The binder covers a surface of Bacillus thioredoxin-dependent peroxiredoxin where two helices and neighboring loops expose nonpolar side chains, bordered by several glutamates. It is an 80-residue minibinder that meets this surface with its second and third helices and a pair of strands.

Target sequence: MMNQGDQAINFELPSSMGGNVNLKEYLGKYIVLFFYPKDGTPGCTKEVCSFRDSFEKFLEFEDVVLFGISADGLESHKKFIVKNNLPFELLSDEKFEVAKQYGVFEEKKFLKKVINSIVRTTFILNKEGVVQKVFRDVNPNQHAEEVLVEIANLKKSNEERESLEEKSF

Starting binder: QLPRDILLLVPGRSGREFFRPRVPDDEEVRRFVEESAREAEEALRRGDEDGAALEDLKAYRELQRGPAPRRELAEFLRRQ

Folding the sequences together gives this model.
């Protein structure tokens, strides 16, 4: 299970915007990774629309990037983007490999069958790729707002630390 | 001529909107944006507005590499 203080595990996943996203290429920025169960469900739709409706605020930070991750394929992601007018990319983890590495993979027994799922979880990584915040069992309705608040807090705390380091004591 | 002729179909609050970005003076980015714009125009000619929007999002992803395009798009979305 991936927790605060852990170094994020690198991955390379296919993107709805074409090509692959290699996580380490985005170091130097705060990275928001939101894992969600499945394209098109009501809860996941509310979550992505929350990020969509606040997207200009994420852009204003200039040093923040946002990736959504589920096990759906790229064609499903493209439909989800078009239907909900999403301005950000979605990554495809079809074999649950990244979900397992991040500890957000779940096998549920239901009527003696195994159902594979992603637990709705959001990670905020600092510029060095260290996990700074984990939101587990996310309530999708207001999730983008709580992520934005946390990013603002992290940036303020980092600025205070850097300011103290620059002063001669 | 190239930056002035590029219109991206991007998500806005009222649906998809045309946005004219300022393309940075970076040859790799300019080339990518031009290619995506061509693919989007071709999609529009065949009536594939969804495909055009997806191609334009690829161009937008490359434009986000610089701070000026990010501010420009943020301002555009805020005005929506």
């Amino acid at each position: 299970m991936m927790n605060q203080g852990d170094q994020a595990i690198n991955f390379e996943l296919p993107s709805s915007m074409g090509g692959n996203v290699n996580l380490k290429e985005y170091l130097g920025k705060y990275i928001v990774l939101f894992f969600y169960p499945k394209d098109g469900t009501p809860g996941c739709t509310k979550e992505v629309c929350s990020f969509r409706d606040s997207f200009e605020k994420f852009l204003e930070f200039e040093d923040v990037v946002l990736f959504g991750i589920s096990a759906d394929g790229l064609e499903s992601h493209k439909k989800f983007i078009v239907k909900n007018n999403l301005p950000f990319e979605l990554l495809s983890d079809e074999k649950f490999e990244v979900a397992k590495q991040y500890g957000v993979f779940e096998e549920k027994k239901f009527l003696k069958k195994v159902i594979n799922s992603i637990v709705r979880t959001t990670f905020i990584l600092n510029k060095e790729g260290v996990v700074q915040k984990v939101f587990r069992d996310v309530n999708p309705n207001q999730h983008a707002e709580e992520v934005l608040v946390e990013i603002a807090n992290l940036k303020k705390s980092n600025e205070e630390r850097e300011s103290l380091e620059e002063k001669s004591f | 001529q190239l930056p002035r002729d590029i219109l991206l179909l991007v998500p806005g609050r009222s649906g998809r909107e045309f946005f004219r970005p300022r393309v940075p003076d970076d040859e790799e980015v300019r080339r990518f944006v031009e290619e995506s714009a061509r693919e989007a125009e071709e999609a529009l000619r065949r009536g594939d507005e969804d495909g055009a929007a997806l191609e334009d999002l690829k161009a937008y992803r490359e434009l986000q590499r610089g701070p000026a395009p990010r501010r420009e798009l943020a301002e555009f979305l805020r005005r929506q």

At the outset, the binder's strands lie near target N85, helix 2 runs across V82, P87 and M17, and helix 3 covers L59. Every structure and binding effect described here is a computational prediction, not a measurement. Each candidate is built on the running best, initially the starting binder, and compared with it.

## Candidate 1: L54V

L54, in binder helix 2, rests against target K78 and V82. The binder bearing L54V is predicted to stick to the target worse than the running best. No reliable pose emerges; the shorter, β-branched valine may fall short of that surface.

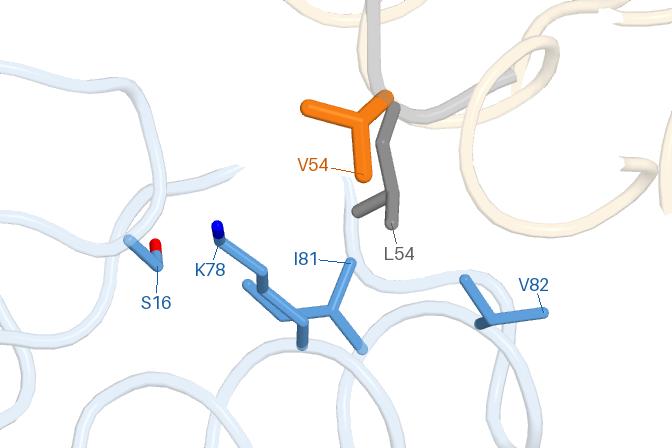
L54V beside target K78, I81 and V82, with the old side chain gray, the new one orange and target residues blue. Each close-up shows one of several predicted models, with close polar atoms joined by dashes; some don't hold up in repeat predictions, and the text doesn't count them.

## Candidate 2: D56S

Binder D56, in helix 2, has no lasting target contact. With D56S, predicted binding moves upward, and the swap is kept. Serine makes no steady contact either, so the interface does not explain the gain.

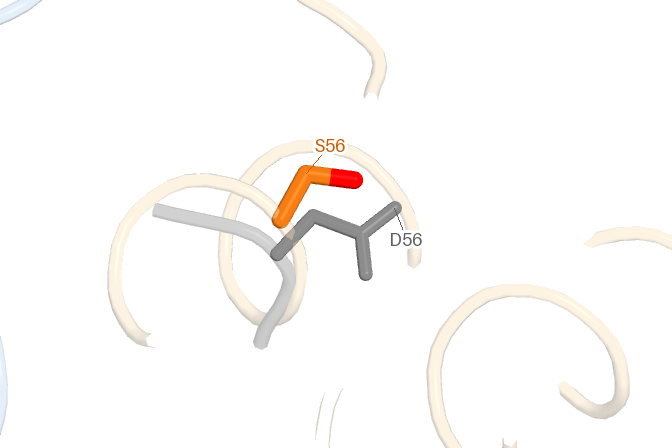
D56S, with no target residue close enough to draw.

## Candidate 3: Y60F and R61Q

In helix 2, Y60 touches target F55 and P87, while R61 lies against M17 and forms a salt bridge with E89. According to the structural model, Y60F with R61Q decreases binding. F60 keeps tyrosine's partners, Q61 only hydrogen-bonds to E89, and binder L73 leaves target L59. Losing the charge pair is a plausible cause, though neither swap is isolated.

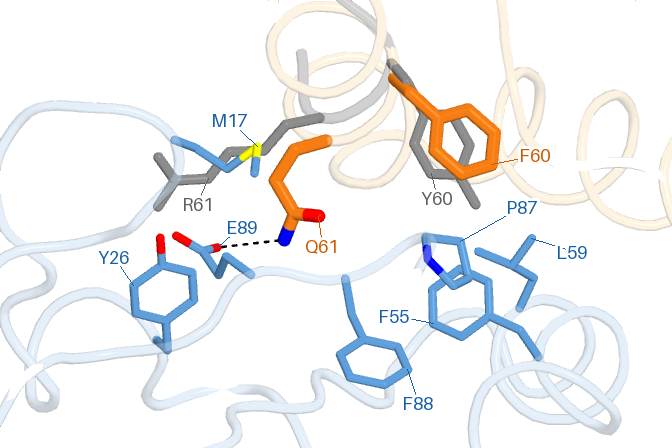
Y60F and R61Q near target M17, F55, P87 and E89.

## Candidate 4: K58F

K58, in helix 2, leans on target M17. The computed effect of K58F on binding is strongly unfavorable. The variant cannot be placed with confidence; a rigid ring may not fit where flexible lysine does.

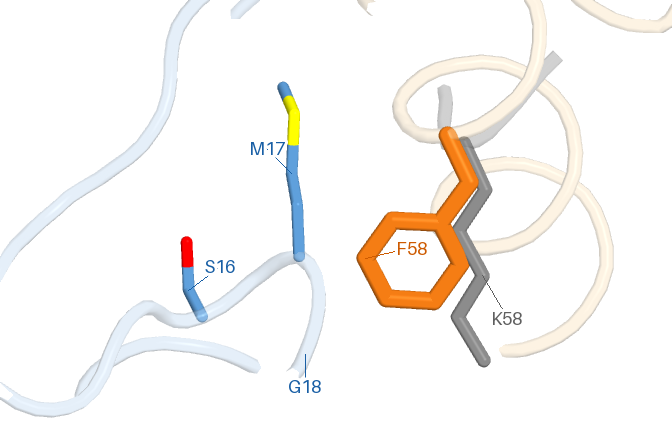
K58F, laid onto the earlier design's pose, near target S16, M17 and G18.

## Candidate 5: L57I

L57, in helix 2, sits against target M17 and P87. With L57I in place, the modelled binder plausibly binds worse. Isoleucine only grazes target L86 and P87, suggesting that branching nearer the backbone fills this space poorly.

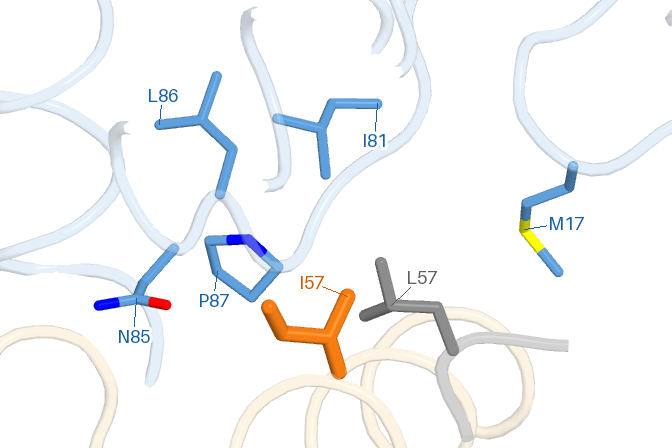
L57I among target M17, L86 and P87.

## Candidate 6: L57F and R71A

Binder L57 contacts target M17 and P87, and R71, in helix 3, pairs with target E62. The variant with L57F and R71A is expected to bind less tightly than the running best. F57 adds target F88 and E89, but A71 loses the salt bridge and binder Y60 leaves target F55. These losses may outweigh the added packing.

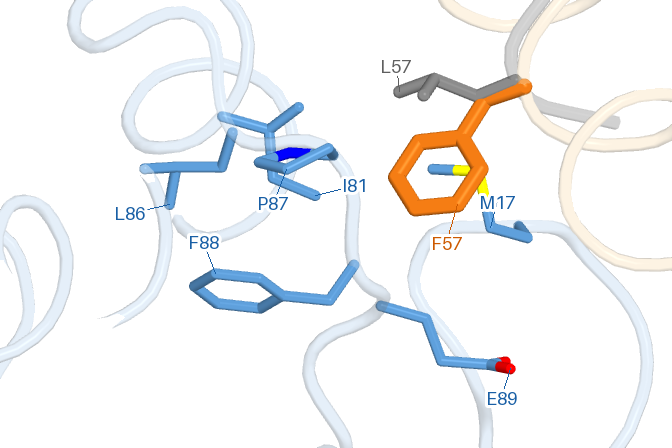
L57F beside target M17, P87, F88 and E89.

## Candidate 7: R16Q

R16, in strand 2, hydrogen-bonds to the backbone of target V82. The binder bearing R16Q is predicted to stick far worse than the running best. Its pose is uncertain. Glutamine can donate hydrogen bonds, but arginine's reach or charge may be needed at the end of this target helix.

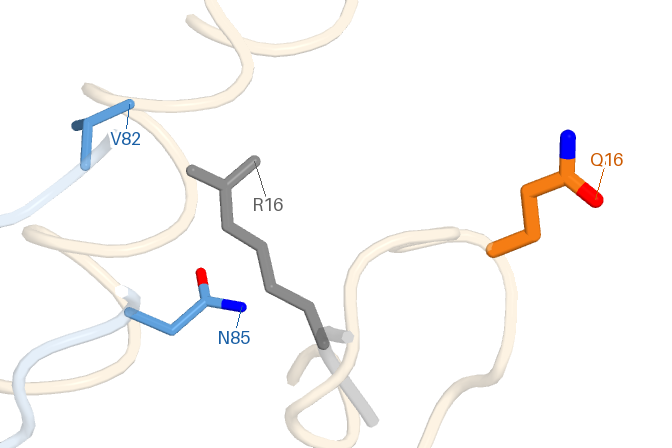
R16Q, superimposed on the earlier design's pose, near target V82 and N85.

## Candidate 8: E34A and A53F

Neither E34, in binder helix 1, nor A53, in helix 2, steadily touches the target. With E34A and A53F, predicted binding rises, and both carry forward. A34 makes no lasting contact, whereas F53 settles onto target I81, V82 and N85. Binder R61 gains a hydrogen bond to target S15, and R71 packs against target E62. The ring's burial of nonpolar surface may contribute, although the swaps are not tested separately.

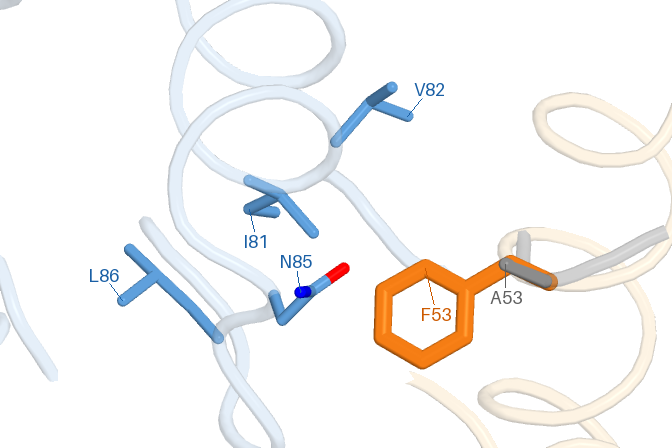
A53F beside target I81, V82, N85 and L86.

## Candidate 9: I6V and Q64I

Binder loop residue I6 has no steady target partner, and Q64, in helix 2, brushes target F55 and L59. In the structural model, I6V with Q64I increases binding, so both stay. V6 remains unengaged, while I64 packs against L59, plausibly a better nonpolar match. Binder R13 gains a salt bridge to target E56 and Y60 engages target P87, while binder R61 and P67 release target S15 and E62, respectively. The credit cannot be divided.

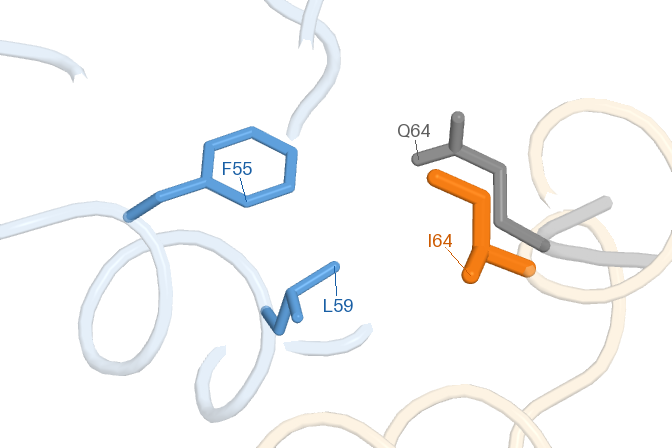
Q64I beside target F55 and L59.

## Candidate 10: R65F

R65, in helix 2, hydrogen-bonds to target Y26. The predicted effect of R65F is unfavorable. F65 lies against Y26, and binder R61 trades its hydrogen bond to the target's M17 backbone for one to Y26. Ring packing apparently fails to replace the earlier polar arrangement.

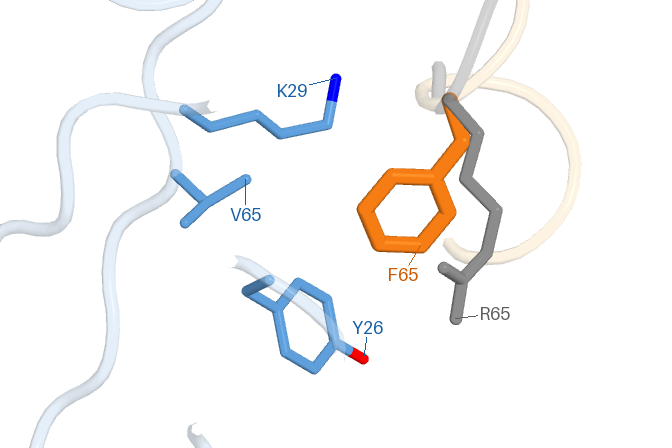
R65F near target Y26, K29 and V65.

## Candidate 11: L57P and R70D

Binder L57 touches target M17 and P87. R70, in helix 3, hydrogen-bonds to the target backbone at F58, L59 and V64 and rests on L59 and E62. With L57P and R70D, the modelled binder plausibly binds far worse. No dependable pose results. Proline could distort helix 2, and aspartate cannot donate hydrogen bonds to backbone carbonyls; either might suffice.

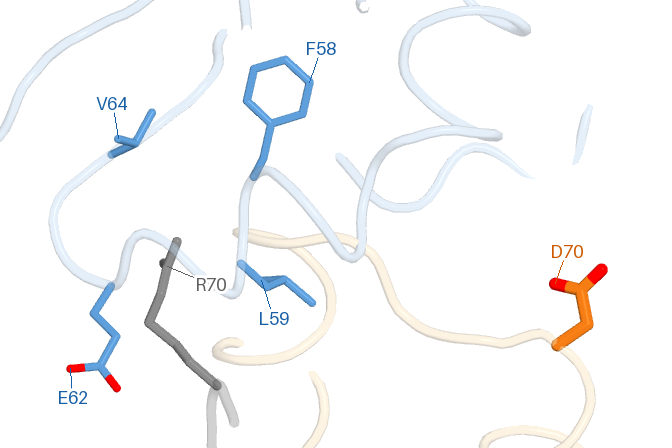
R70D, laid onto the earlier design's pose, near target F58, L59, E62 and V64.

## Candidate 12: R16H and L54D

Binder R16 now hydrogen-bonds to target N85 and the V82 backbone, while L54 covers target K78 and V82. The variant with R16H and L54D is expected to bind much less tightly than the running best. Its placement is unresolved. Histidine's shorter reach and a charge against nonpolar V82 are both possible causes.

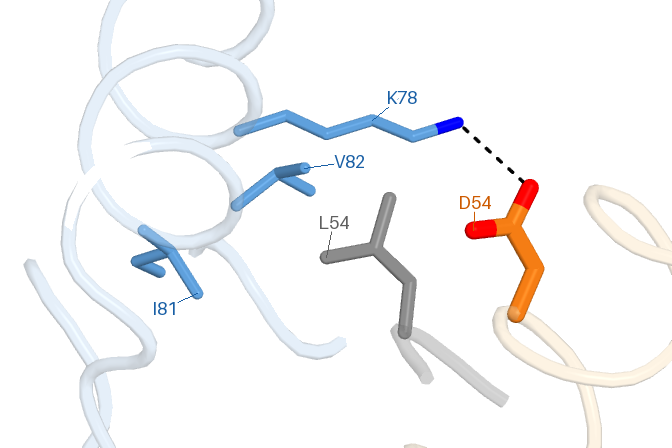
L54D near target K78, I81 and V82.

## Candidate 13: S36R and G66F

Binder S36, in helix 1, and G66, in a loop, lack steady target contacts. The binder bearing S36R and G66F is predicted to stick better and becomes the running best. Neither new residue engages the target consistently, leaving the gain unexplained.

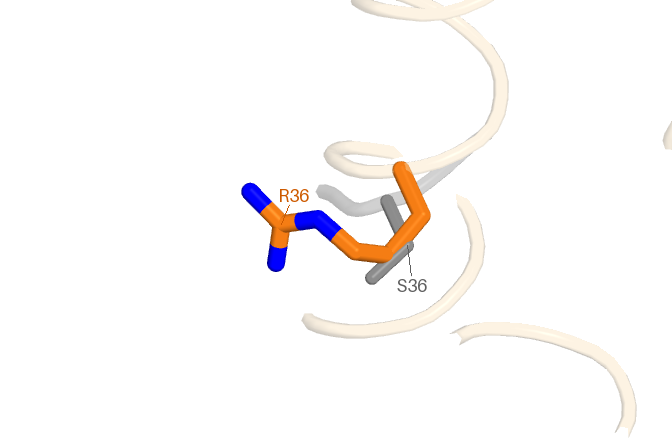
S36R, with no target residue near enough to show.

## Candidate 14: L57F and Y60F

Binder L57 meets target M17 and P87, while Y60 rests on P87 and hydrogen-bonds to its backbone. With L57F and Y60F, predicted binding stays about level, and neither is kept. F57 additionally reaches target I81, F88 and E89, F60 retains only the packing, and binder L54 loses target K78. Gains and losses may cancel.

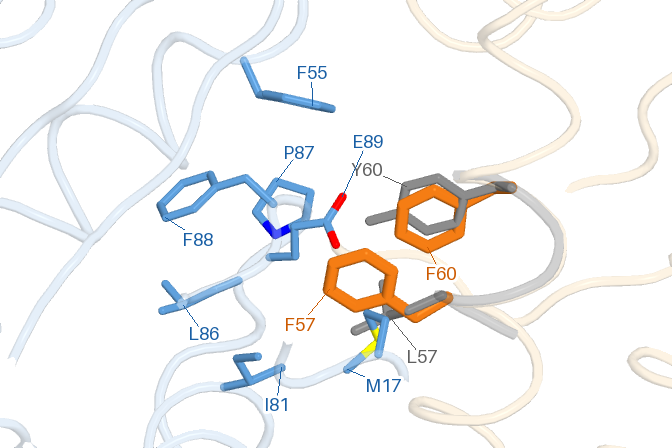
L57F and Y60F among target M17, I81, P87, F88 and E89.

## Candidate 15: Y60A

Binder Y60 holds target P87 through packing and a backbone hydrogen bond. According to the structural model, Y60A increases binding, and the swap is retained. Alanine has no steady target contact, so contacts do not explain this; less bulk might let helix 2 settle more comfortably.

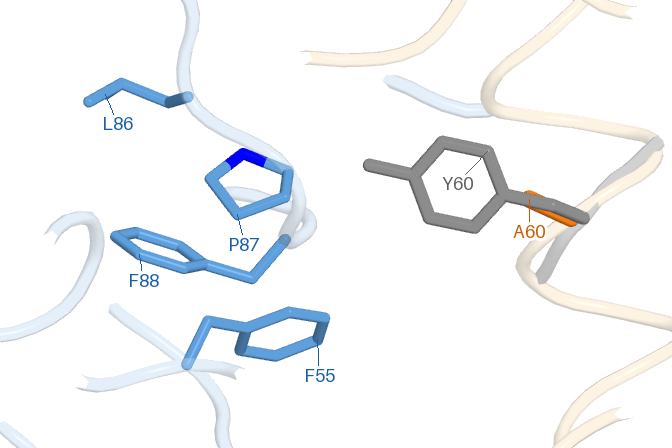
Y60A near target F55, L86, P87 and F88.

## Candidate 16: R16E

Binder R16 donates hydrogen bonds to target N85 and the V82 backbone. The computed effect of R16E is strongly unfavorable. E16 finds no lasting partner, and binder P11 loses target P87, although A74 gains target E56. As with glutamine, the site seems to need a longer, positively charged donor.

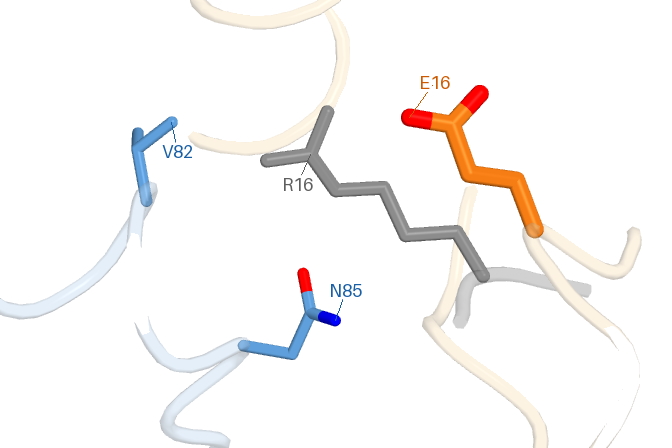
R16E near target V82 and N85.

## What the target wants

Candidate 15 is the best overall, carrying I6V, E34A, S36R, A53F, D56S, Y60A, Q64I and G66F. It is predicted to bind far better than the start, with a confidently modelled interface.

Final binder: QLPRDVLLLVPGRSGREFFRPRVPDDEEVRRFVAERAREAEEALRRGDEDGAFLESLKAARELIRFPAPRRELAEFLRRQ

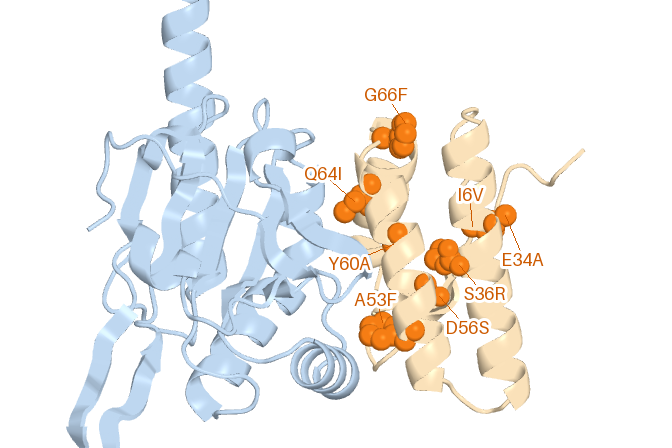
The final complex, with the target pale blue, the binder pale orange and side chains that differ from the start as orange spheres.

The predictions favor arginine at binder position 16, bonding to target V82 and N85, beside a nonpolar face on helix 2. There, F53 and L54 cover target V82, L57 meets M17 and P87, and I64 meets L59. Binder position 60 does better with alanine than tyrosine. Long, positive side chains suit the margins: binder K58 against target M17, R65 near Y26 and, on evidence from paired swaps only, R61 at E89, R71 at E62 and R70 along the backbone around L59.

The predictions disfavor β-branched residues at binder positions 54 and 57, phenylalanine at 58 or 65, and shorter or acidic replacements for R16. Some favored swaps make no steady target contact, so added contact alone is an unreliable guide.